The target is a YCII-related domain-containing protein from Alphaproteobacteria: MIQLIYLQPGERMPHLSDDEPWLTVEASADGRFLGSGYGFKPSGEGVLYVSLPESDVSIEAALAAATEWAGEQGVPHIWVRTSPD

The starting binder is a nanobody, numbered sequentially rather than by an antibody scheme: QVQLVESGGGLVQPGGSLRLSCAASGFTFSDYDMNWVRQPPGKGLEWVSDISADDGTATYADSVEGRFTIIRDNDKKMVYLQMTSLKTEDTAVYYCARGPPKDTESSPYADLAYEGQGTQVTVSS

A model of the two together, with the target as the first chain:
């Protein structure tokens, strides 16, 4: 089960090593919820996650898309910021 | 080895224009959708545009539609982003990235590979 970790305003994600995948969903000042992340294919090659417009219209859509990718990449946590800085 | 190298960024005033370039090597360029994404200062990645390998169809984030144009040149293995009517909120590092192979099922996110080091665009008066 993928764990959601909610960040308070101004709080930063803990430092991860360069070889650890990461995934965030962050509110933007324009009302979108942008997903972004970085992970690794089995070959060791890096892969980016970036949300598309259909998934950034609500927190629910953003988390659904991010959760799907996290399951595929084996990412255990999604860091969530529900308000813009 | 797969490489994408972005260039063409710079400092411009609001209302200005820039053209970004992305040189690709190490893969069959015509088989892959190509994307631009950007990272504003202190924020995560934001999808900007996609251009299809199949027919060259371009799609854009709402925030840039009408102002930015993505172009691909399969013969030169290049992707461009023509930016006009630039705004301060367009300030970011811009990356080109390889999208999925053509004929891949759509998903509500972009799963992108082999981004370069990026090129900085700064829009400031």
């Amino acid at each position: 089960m993928i764990q959601l970790i909610y960040l308070q305003p101004g709080e930063r994600m803990p430092h991860l090593s360069d070889d650890e995948p990461w995934l965030t969903v962050e509110a933007s000042a324009d009302g979108r919820f942008l997903g972004s992340g970085y992970g690794f294919k089995p070959s060791g090659e890096g892969v980016l996650y970036v949300s598309l417009p259909e998934s950034d219209v609500s927190i629910e859509a953003a988390l659904a898309a991010a959760t799907e990718w996290a399951g595929e990449q084996g990412v255990p946590h999604i860091w969530v910021r529900t308000s813009p800085d | 080895q797969v490489q994408l190298v972005e260039s063409g960024g710079g400092l411009v005033q609001p209302g200005g224009s820039l053209r970004l370039s992305c040189a690709a090597s190490g893969f069959t360029f015509s088989d892959y959708d190509m994307n631009w994404v950007r990272q504003p200062p202190g924020k995560g990645l934001e999808w900007v545009s996609d251009i299809s390998a199949d027919d060259g169809t371009a799609t854009y984030a709402d925030s840039v539609e009408g102002r930015f144009t993505i172009i691909r040149d399969n013969d030169k293995k290049m992707v461009y982003l023509q930016m006009t009517s630039l705004k301060t909120e367009d300030t970011a590092v811009y990356y080109c990235a390889r999208g999925p192979p053509k004929d891949t099922e759509s998903s509500p996110y972009a799963d992108l590979a082999y981004e370069g080091q990026g090129t900085q665009v700064t829009v400031s008066s």

All structures and binding effects here are computed predictions, not experimental findings.

## Design 1: S107G

If S107G were made in the binder's CDR3 loop, would binding suffer? No, it is predicted to hold steady. Serine only grazes the target's L52 and E54, and glycine does the same, so the hydroxyl seems to contribute little. The starting sequence remains the baseline.

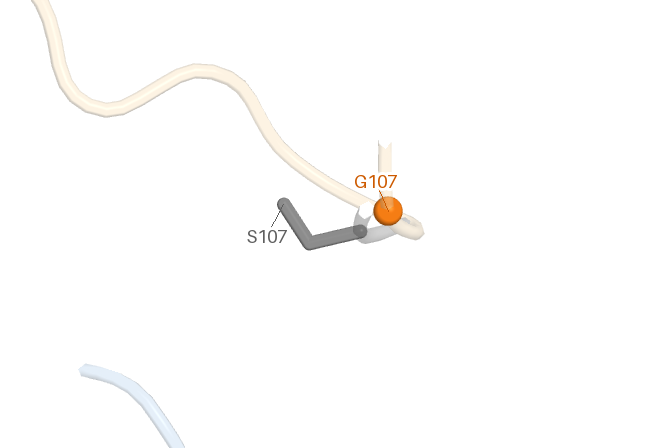
S107G, with the old side chain gray and the new one orange; target residues, blue in close-ups, are too distant to appear here. Throughout, dashed lines are the polar contacts of just the one model drawn; a bond that most other predictions lack is treated as absent in the text.

## Design 2: P108D

Would you expect P108D to help this binder engage the target? No, it is predicted to hinder engagement. Proline rests against the target's E54 and A65, while its backbone hydrogen-bonds to L52 and S55. The aspartate variant cannot be placed reliably, so its contacts are unknown, though repulsion from the target's acidic E54 and E68 is plausible. The baseline stands.

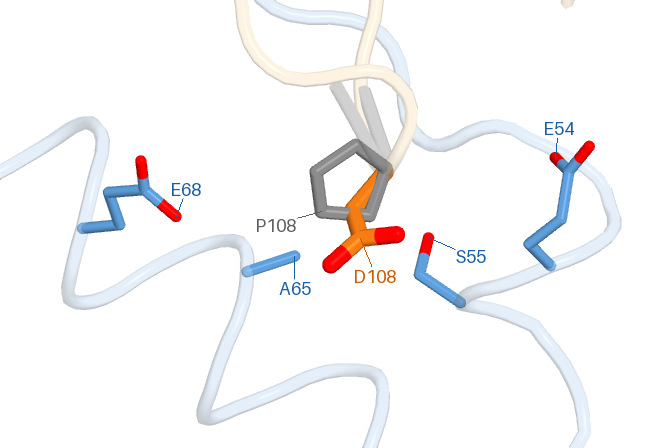
P108D, with target residues E54, S55, A65 and E68.

## Design 3: A113D

Does A113D sacrifice binding strength? No, predicted strength improves. Alanine hardly reaches the target's G46, whereas aspartate forms a salt bridge with K41 on a target strand. Giving that positive charge a partner probably explains the gain, although the binder's D111 also settles against target W69. A113D joins the baseline.

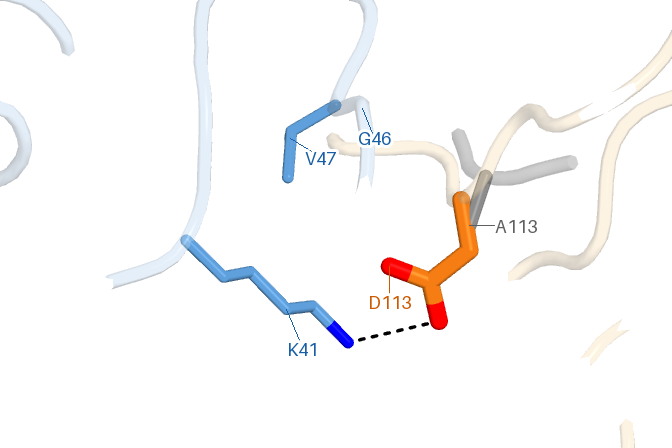
A113D, with target residues K41, G46 and V47.

## Design 4: A110K

True or false: A110K strengthens binding to the target. False; modelled binding gets weaker. Both residues make a backbone hydrogen bond with target V50 and lie against L52, so the contacts do not explain the loss. A long, charged side chain may be ill suited to these hydrophobic neighbours. The baseline keeps A110.

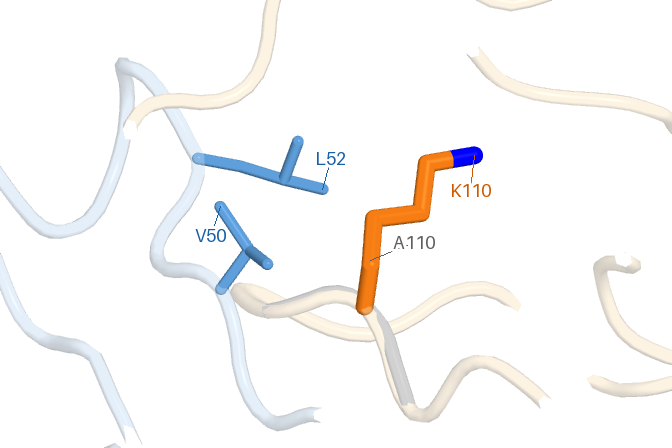
A110K, with target residues V50 and L52.

## Design 5: Y109F

Does Y109F weaken or strengthen binding? It weakens predicted binding. Tyrosine nestles between the target's strand residue Y49 and its helical A65, E68 and W69, and hydrogen-bonds to E72. Phenylalanine retains most of that packing but loses the A65 contact and the bond to E72. The two differ only by a hydroxyl, which appears to help anchor the ring. Y109 stays.

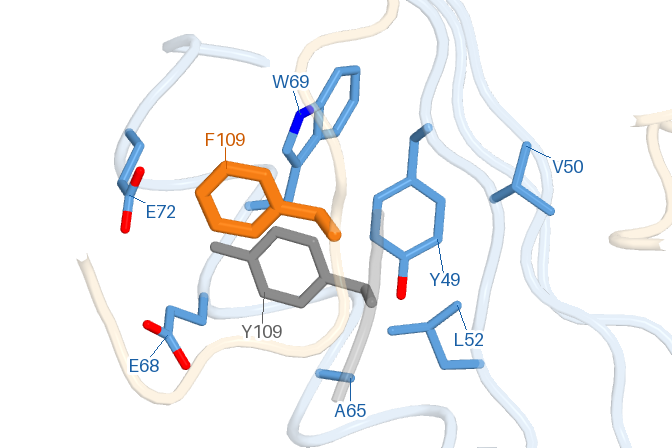
Y109F, with target residues including Y49, A65, W69 and E72.

## Design 6: R98Y and Y109I

If R98Y and Y109I were made together, would binding suffer? Yes, it is predicted to suffer badly. R98, at the base of CDR3, lies near the like-charged target K41, while Y109 supplies extensive packing and the bond to target E72. The variant has no dependable bound arrangement to inspect. Losing the ring at 109 is a likely cost, but this design cannot separate the replacements. Neither is kept.

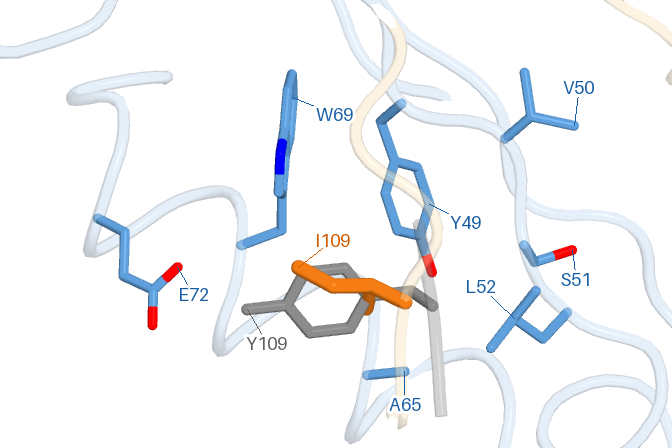
Y109I, with target residues including Y49, A65, W69 and E72.

## Design 7: D111K and Y114M

Would you expect D111K with Y114M to help engagement? No, the pair is predicted to hinder it. D111 hydrogen-bonds to target W69 but sits near the negative E72. Lysine makes a salt bridge with E72 and still touches W69, though without the hydrogen bond. At 114, methionine preserves contact with target L48, but a backbone bond to G46 disappears. Either lost bond might outweigh the new charge pair. The baseline is unchanged.

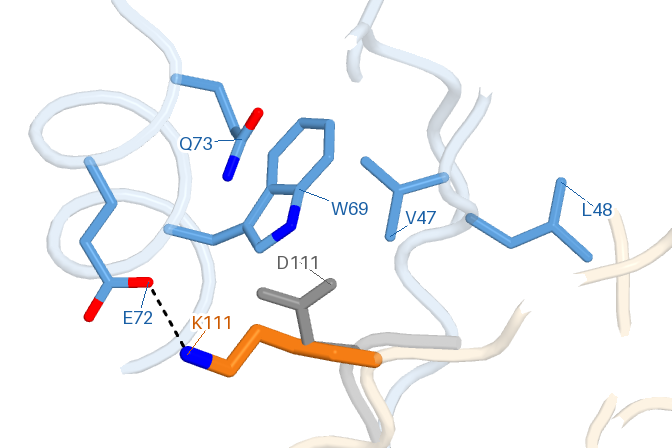
D111K, with target residues including V47, W69 and E72.

## Design 8: P108G and D111E

Does combining P108G and D111E sacrifice binding strength? No, computed strength improves. Glycine gives up proline's packing against target E54 and A65 but holds the backbone bonds to L52 and S55. Glutamate, one carbon longer than aspartate, keeps the hydrogen bond to target W69 and shifts its packing from W69 to V47. A freer backbone, a longer reach or both could be responsible. Both replacements enter the baseline.

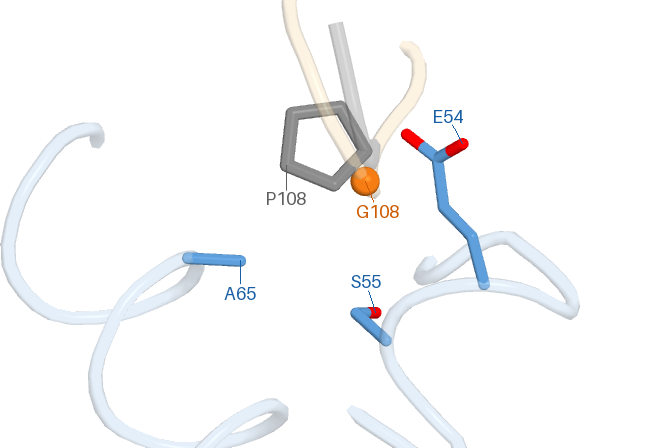
P108G, with target residues E54, S55 and A65.

## Design 9: P100S

True or false: P100S strengthens binding. True, predicted binding improves. Neither residue at this early CDR3 position makes a lasting contact with the target, so contacts offer no explanation. Removing proline's rigid ring may let the loop adopt its bound shape more easily. P100S is carried forward.

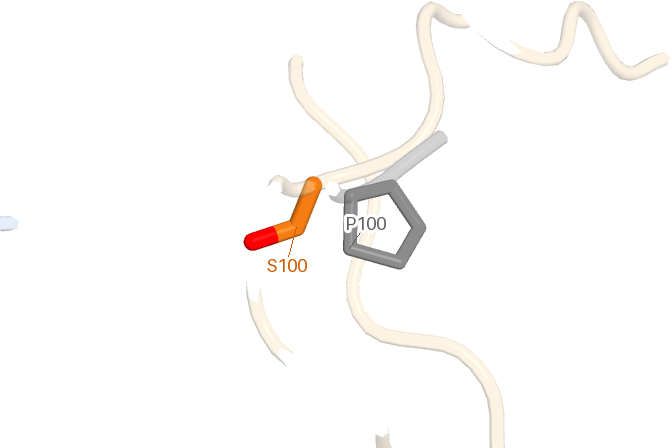
P100S, with no target residue near enough to be drawn.

## Design 10: L112F and Y114F

Do L112F and Y114F together weaken or strengthen binding? They weaken modelled binding. F112 keeps the backbone bond to target L48 and adds packing against L48 and V50. F114 loses tyrosine's contact with L48, which the binder's E115 now touches. Meanwhile, the binder's framework residues V37 and W47 lose contact with V50. The bulkier residue at 112 may displace them, though neither replacement is tested alone. The baseline stands.

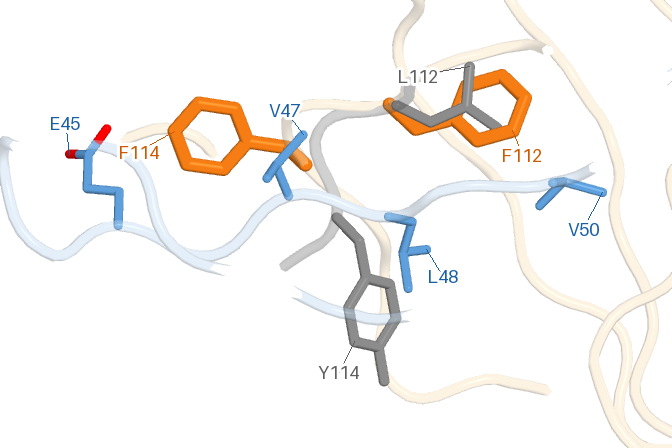
L112F and Y114F, with target residues E45, V47, L48 and V50.

## Design 11: G108V

If G108V were made, would binding suffer? Yes, it is expected to suffer. Valine retains the backbone bonds to target L52 and S55 and adds packing against S55 and A65, so the contacts alone do not account for the decline. Its branched side chain may restrict a backbone shape that glycine adopts readily. G108 stays.

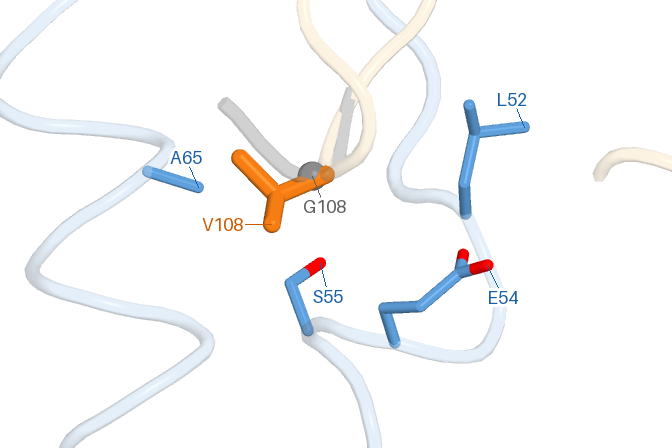
G108V, with target residues L52, E54, S55 and A65.

## Design 12: S106Y

Would you expect S106Y to help engagement? No, predicted engagement seems unaffected. Serine only brushes target E54, and tyrosine finds no consistent partner, although the binder's L112 picks up contact with target V50. Position 106 appears to lie at the edge of the interface, where a large ring is tolerated without being useful. The baseline keeps serine.

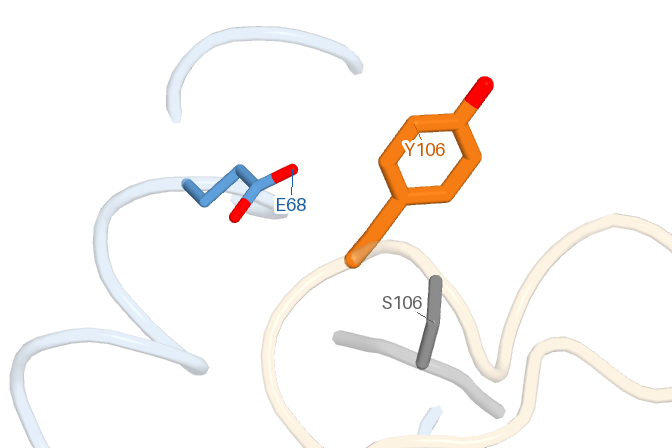
S106Y, with the old binder laid onto the new pose and target residue E68 shown.

## Design 13: Y109R

Does Y109R sacrifice binding strength? Yes, predicted strength falls. Arginine still lies against target Y49 and W69 and turns the hydrogen bond with E72 into a salt bridge, but it loses A65. Elsewhere, the binder's E111 gains packing with W69, while V37 parts from target V50. Charge pairing apparently cannot make up for the fit of the tyrosine ring. Y109 is retained.

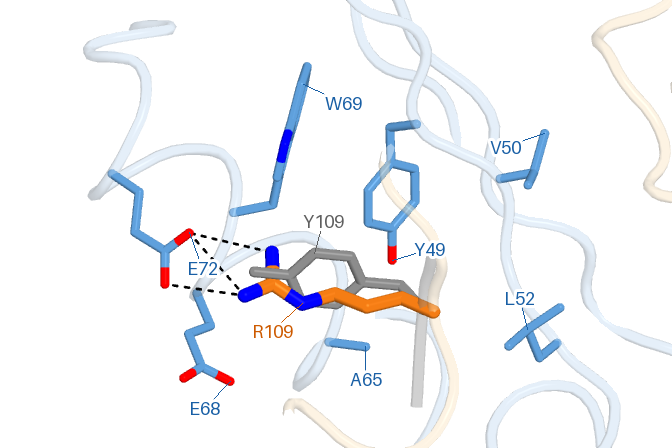
Y109R, with target residues including Y49, A65, W69 and E72.

## Design 14: E111Y

True or false: E111Y strengthens binding. False; computed binding gets much weaker. Tyrosine keeps the contact with target V47 and removes a negative charge near E72, but the hydrogen bond to W69 is gone. The binder's E46 and Y114 also lose their packing against target L34 and L48, respectively. The W69 bond, also missing in the design containing D111K, seems worth more than relief from charge repulsion. E111 stays.

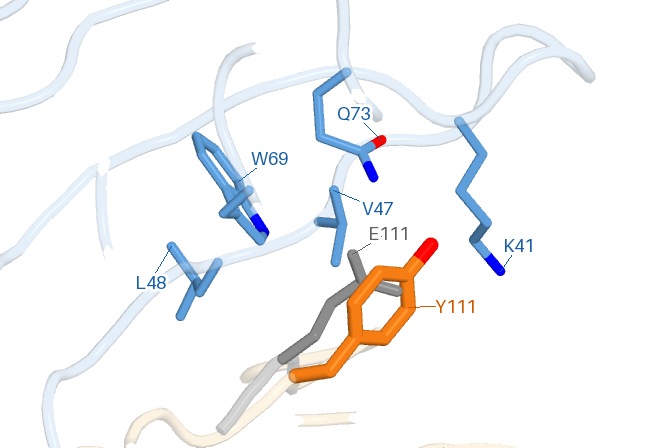
E111Y, with target residues including V47, W69 and Q73.

## Design 15: Y109I

Does Y109I alone weaken or strengthen binding? It weakens predicted binding. Isoleucine lies along the target strand at Y49, V50 and S51, giving up tyrosine's contacts with the helical A65, W69 and E72. Other contacts shift too: the binder's Y114 and E115 gain hydrogen bonds to target G46, while its E46 loses target R32 and L34. Isoleucine seems too short to link strand and helix. The baseline is unchanged.

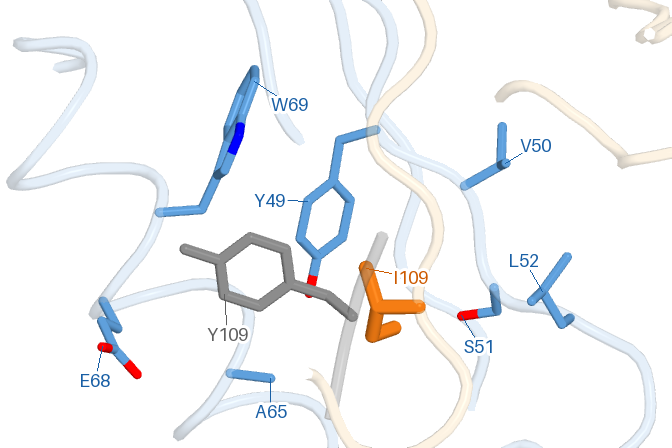
Y109I, with target residues including Y49, V50, S51 and W69.

## Design 16: L112S and Y114R

If L112S and Y114R were made, would binding suffer? Yes, the predicted loss is large. The local contacts do not explain it: serine keeps the backbone bond to target L48 and packs there, while arginine retains L48 and adds a backbone bond to G46. Farther away, despite some new contacts, the binder's E46 loses target R32 and L34, and its W47 loses V50. The pair may unsettle the framework's grip. Neither replacement is kept.

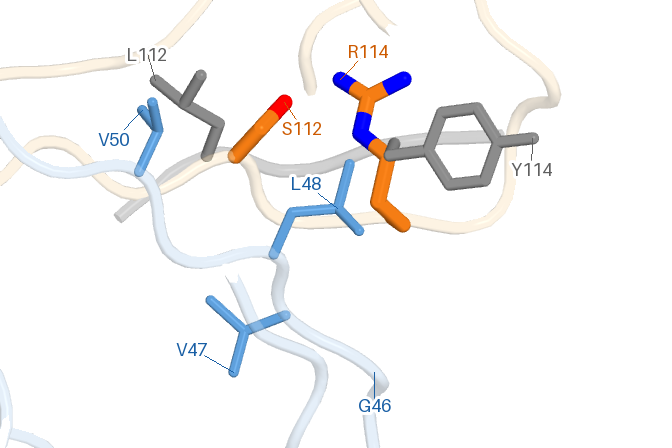
Y114R and L112S, with target residues G46, V47, L48 and V50.

## Design 17: D113A

Would you expect D113A to help engagement? No, it is predicted to hinder it. Returning to alanine removes the salt bridge with target K41 and leaves only glancing contact with E45 and G46. A new hydrogen bond from the binder's E111 to target Q73 evidently does not compensate. This agrees with Design 3 on the likely value of the salt bridge, and D113 remains.

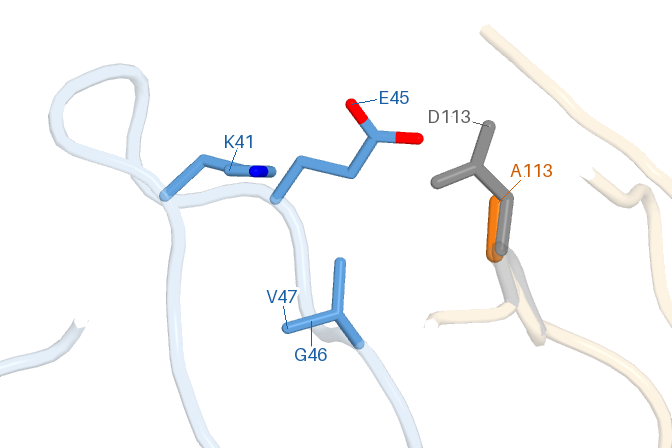
D113A, with target residues K41, E45, G46 and V47.

## Design 18: G108P

Does G108P sacrifice binding strength? Yes, modelled strength drops. Proline keeps the backbone bonds to target L52 and S55 and adds contact with A65, and the binder's K43 gains a salt bridge with target D85. As with valine, extra contact accompanies a poorer result, suggesting that backbone freedom or small size matters more here. This reversal shows that glycine has a predicted benefit of its own, so G108 stays.

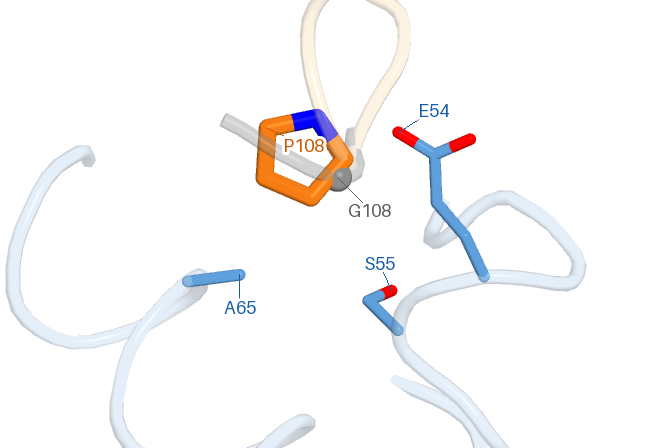
G108P, with target residues E54, S55 and A65.

## Design 19: Y114N

True or false: Y114N strengthens binding. False; predicted binding is essentially unchanged. Asparagine gives up tyrosine's packing against target L48 and only skims E45 and G46, so the ring appears dispensable. This hints that the replacements at 111 and 112 mattered in Designs 7, 10 and 16, although each had a different residue at 114. The baseline keeps Y114.

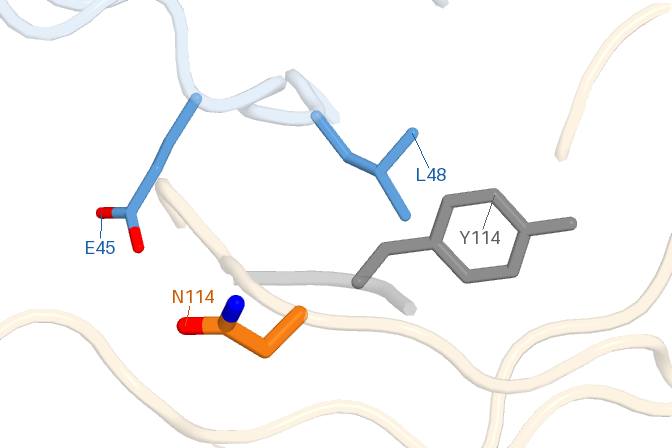
Y114N, with target residues E45 and L48.

## What this target wants from a binder

The best design carries P100S, P108G, D111E and A113D. It is predicted to bind far better than the start, with a confidently modelled interface.

Its sequence is: QVQLVESGGGLVQPGGSLRLSCAASGFTFSDYDMNWVRQPPGKGLEWVSDISADDGTATYADSVEGRFTIIRDNDKKMVYLQMTSLKTEDTAVYYCARGSPKDTESSGYAELDYEGQGTQVTVSS

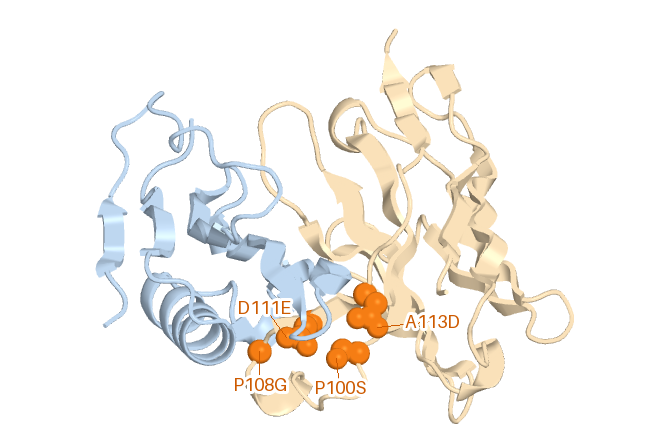
The whole final complex, with the target pale blue, the binder pale orange and the side chains that differ from the start as orange spheres.

The predictions favor a CDR3 that runs alongside a target strand, with the backbones of binder residues 108, 110 and 112 hydrogen-bonded to target L52, V50 and L48. Along this stretch they prefer flexible glycine at 108 and small alanine over lysine at 110. Leucine is the safest choice at 112, though its alternatives appear only in paired replacements.

Three binder side chains appear to secure the loop. Tyrosine at 109 packs between target Y49, A65 and W69 and offers its hydroxyl to E72. Glutamate at 111 hydrogen-bonds to target W69, and aspartate at 113 pairs with target K41. In the framework, hydrophobic V37, L45 and W47 cover the target patch around V50, while E46 pairs with target R32. Serine is favored over proline at 100, away from the interface, and positions 106, 107 and 114 each tolerate the single replacement tried.

The predictions argue against replacing Y109, putting proline, valine or aspartate at 108, or removing the acids at 111 and 113. They also disfavor designs that gain local packing or a salt bridge while giving up the hydrogen bond to target W69 or the framework's contacts.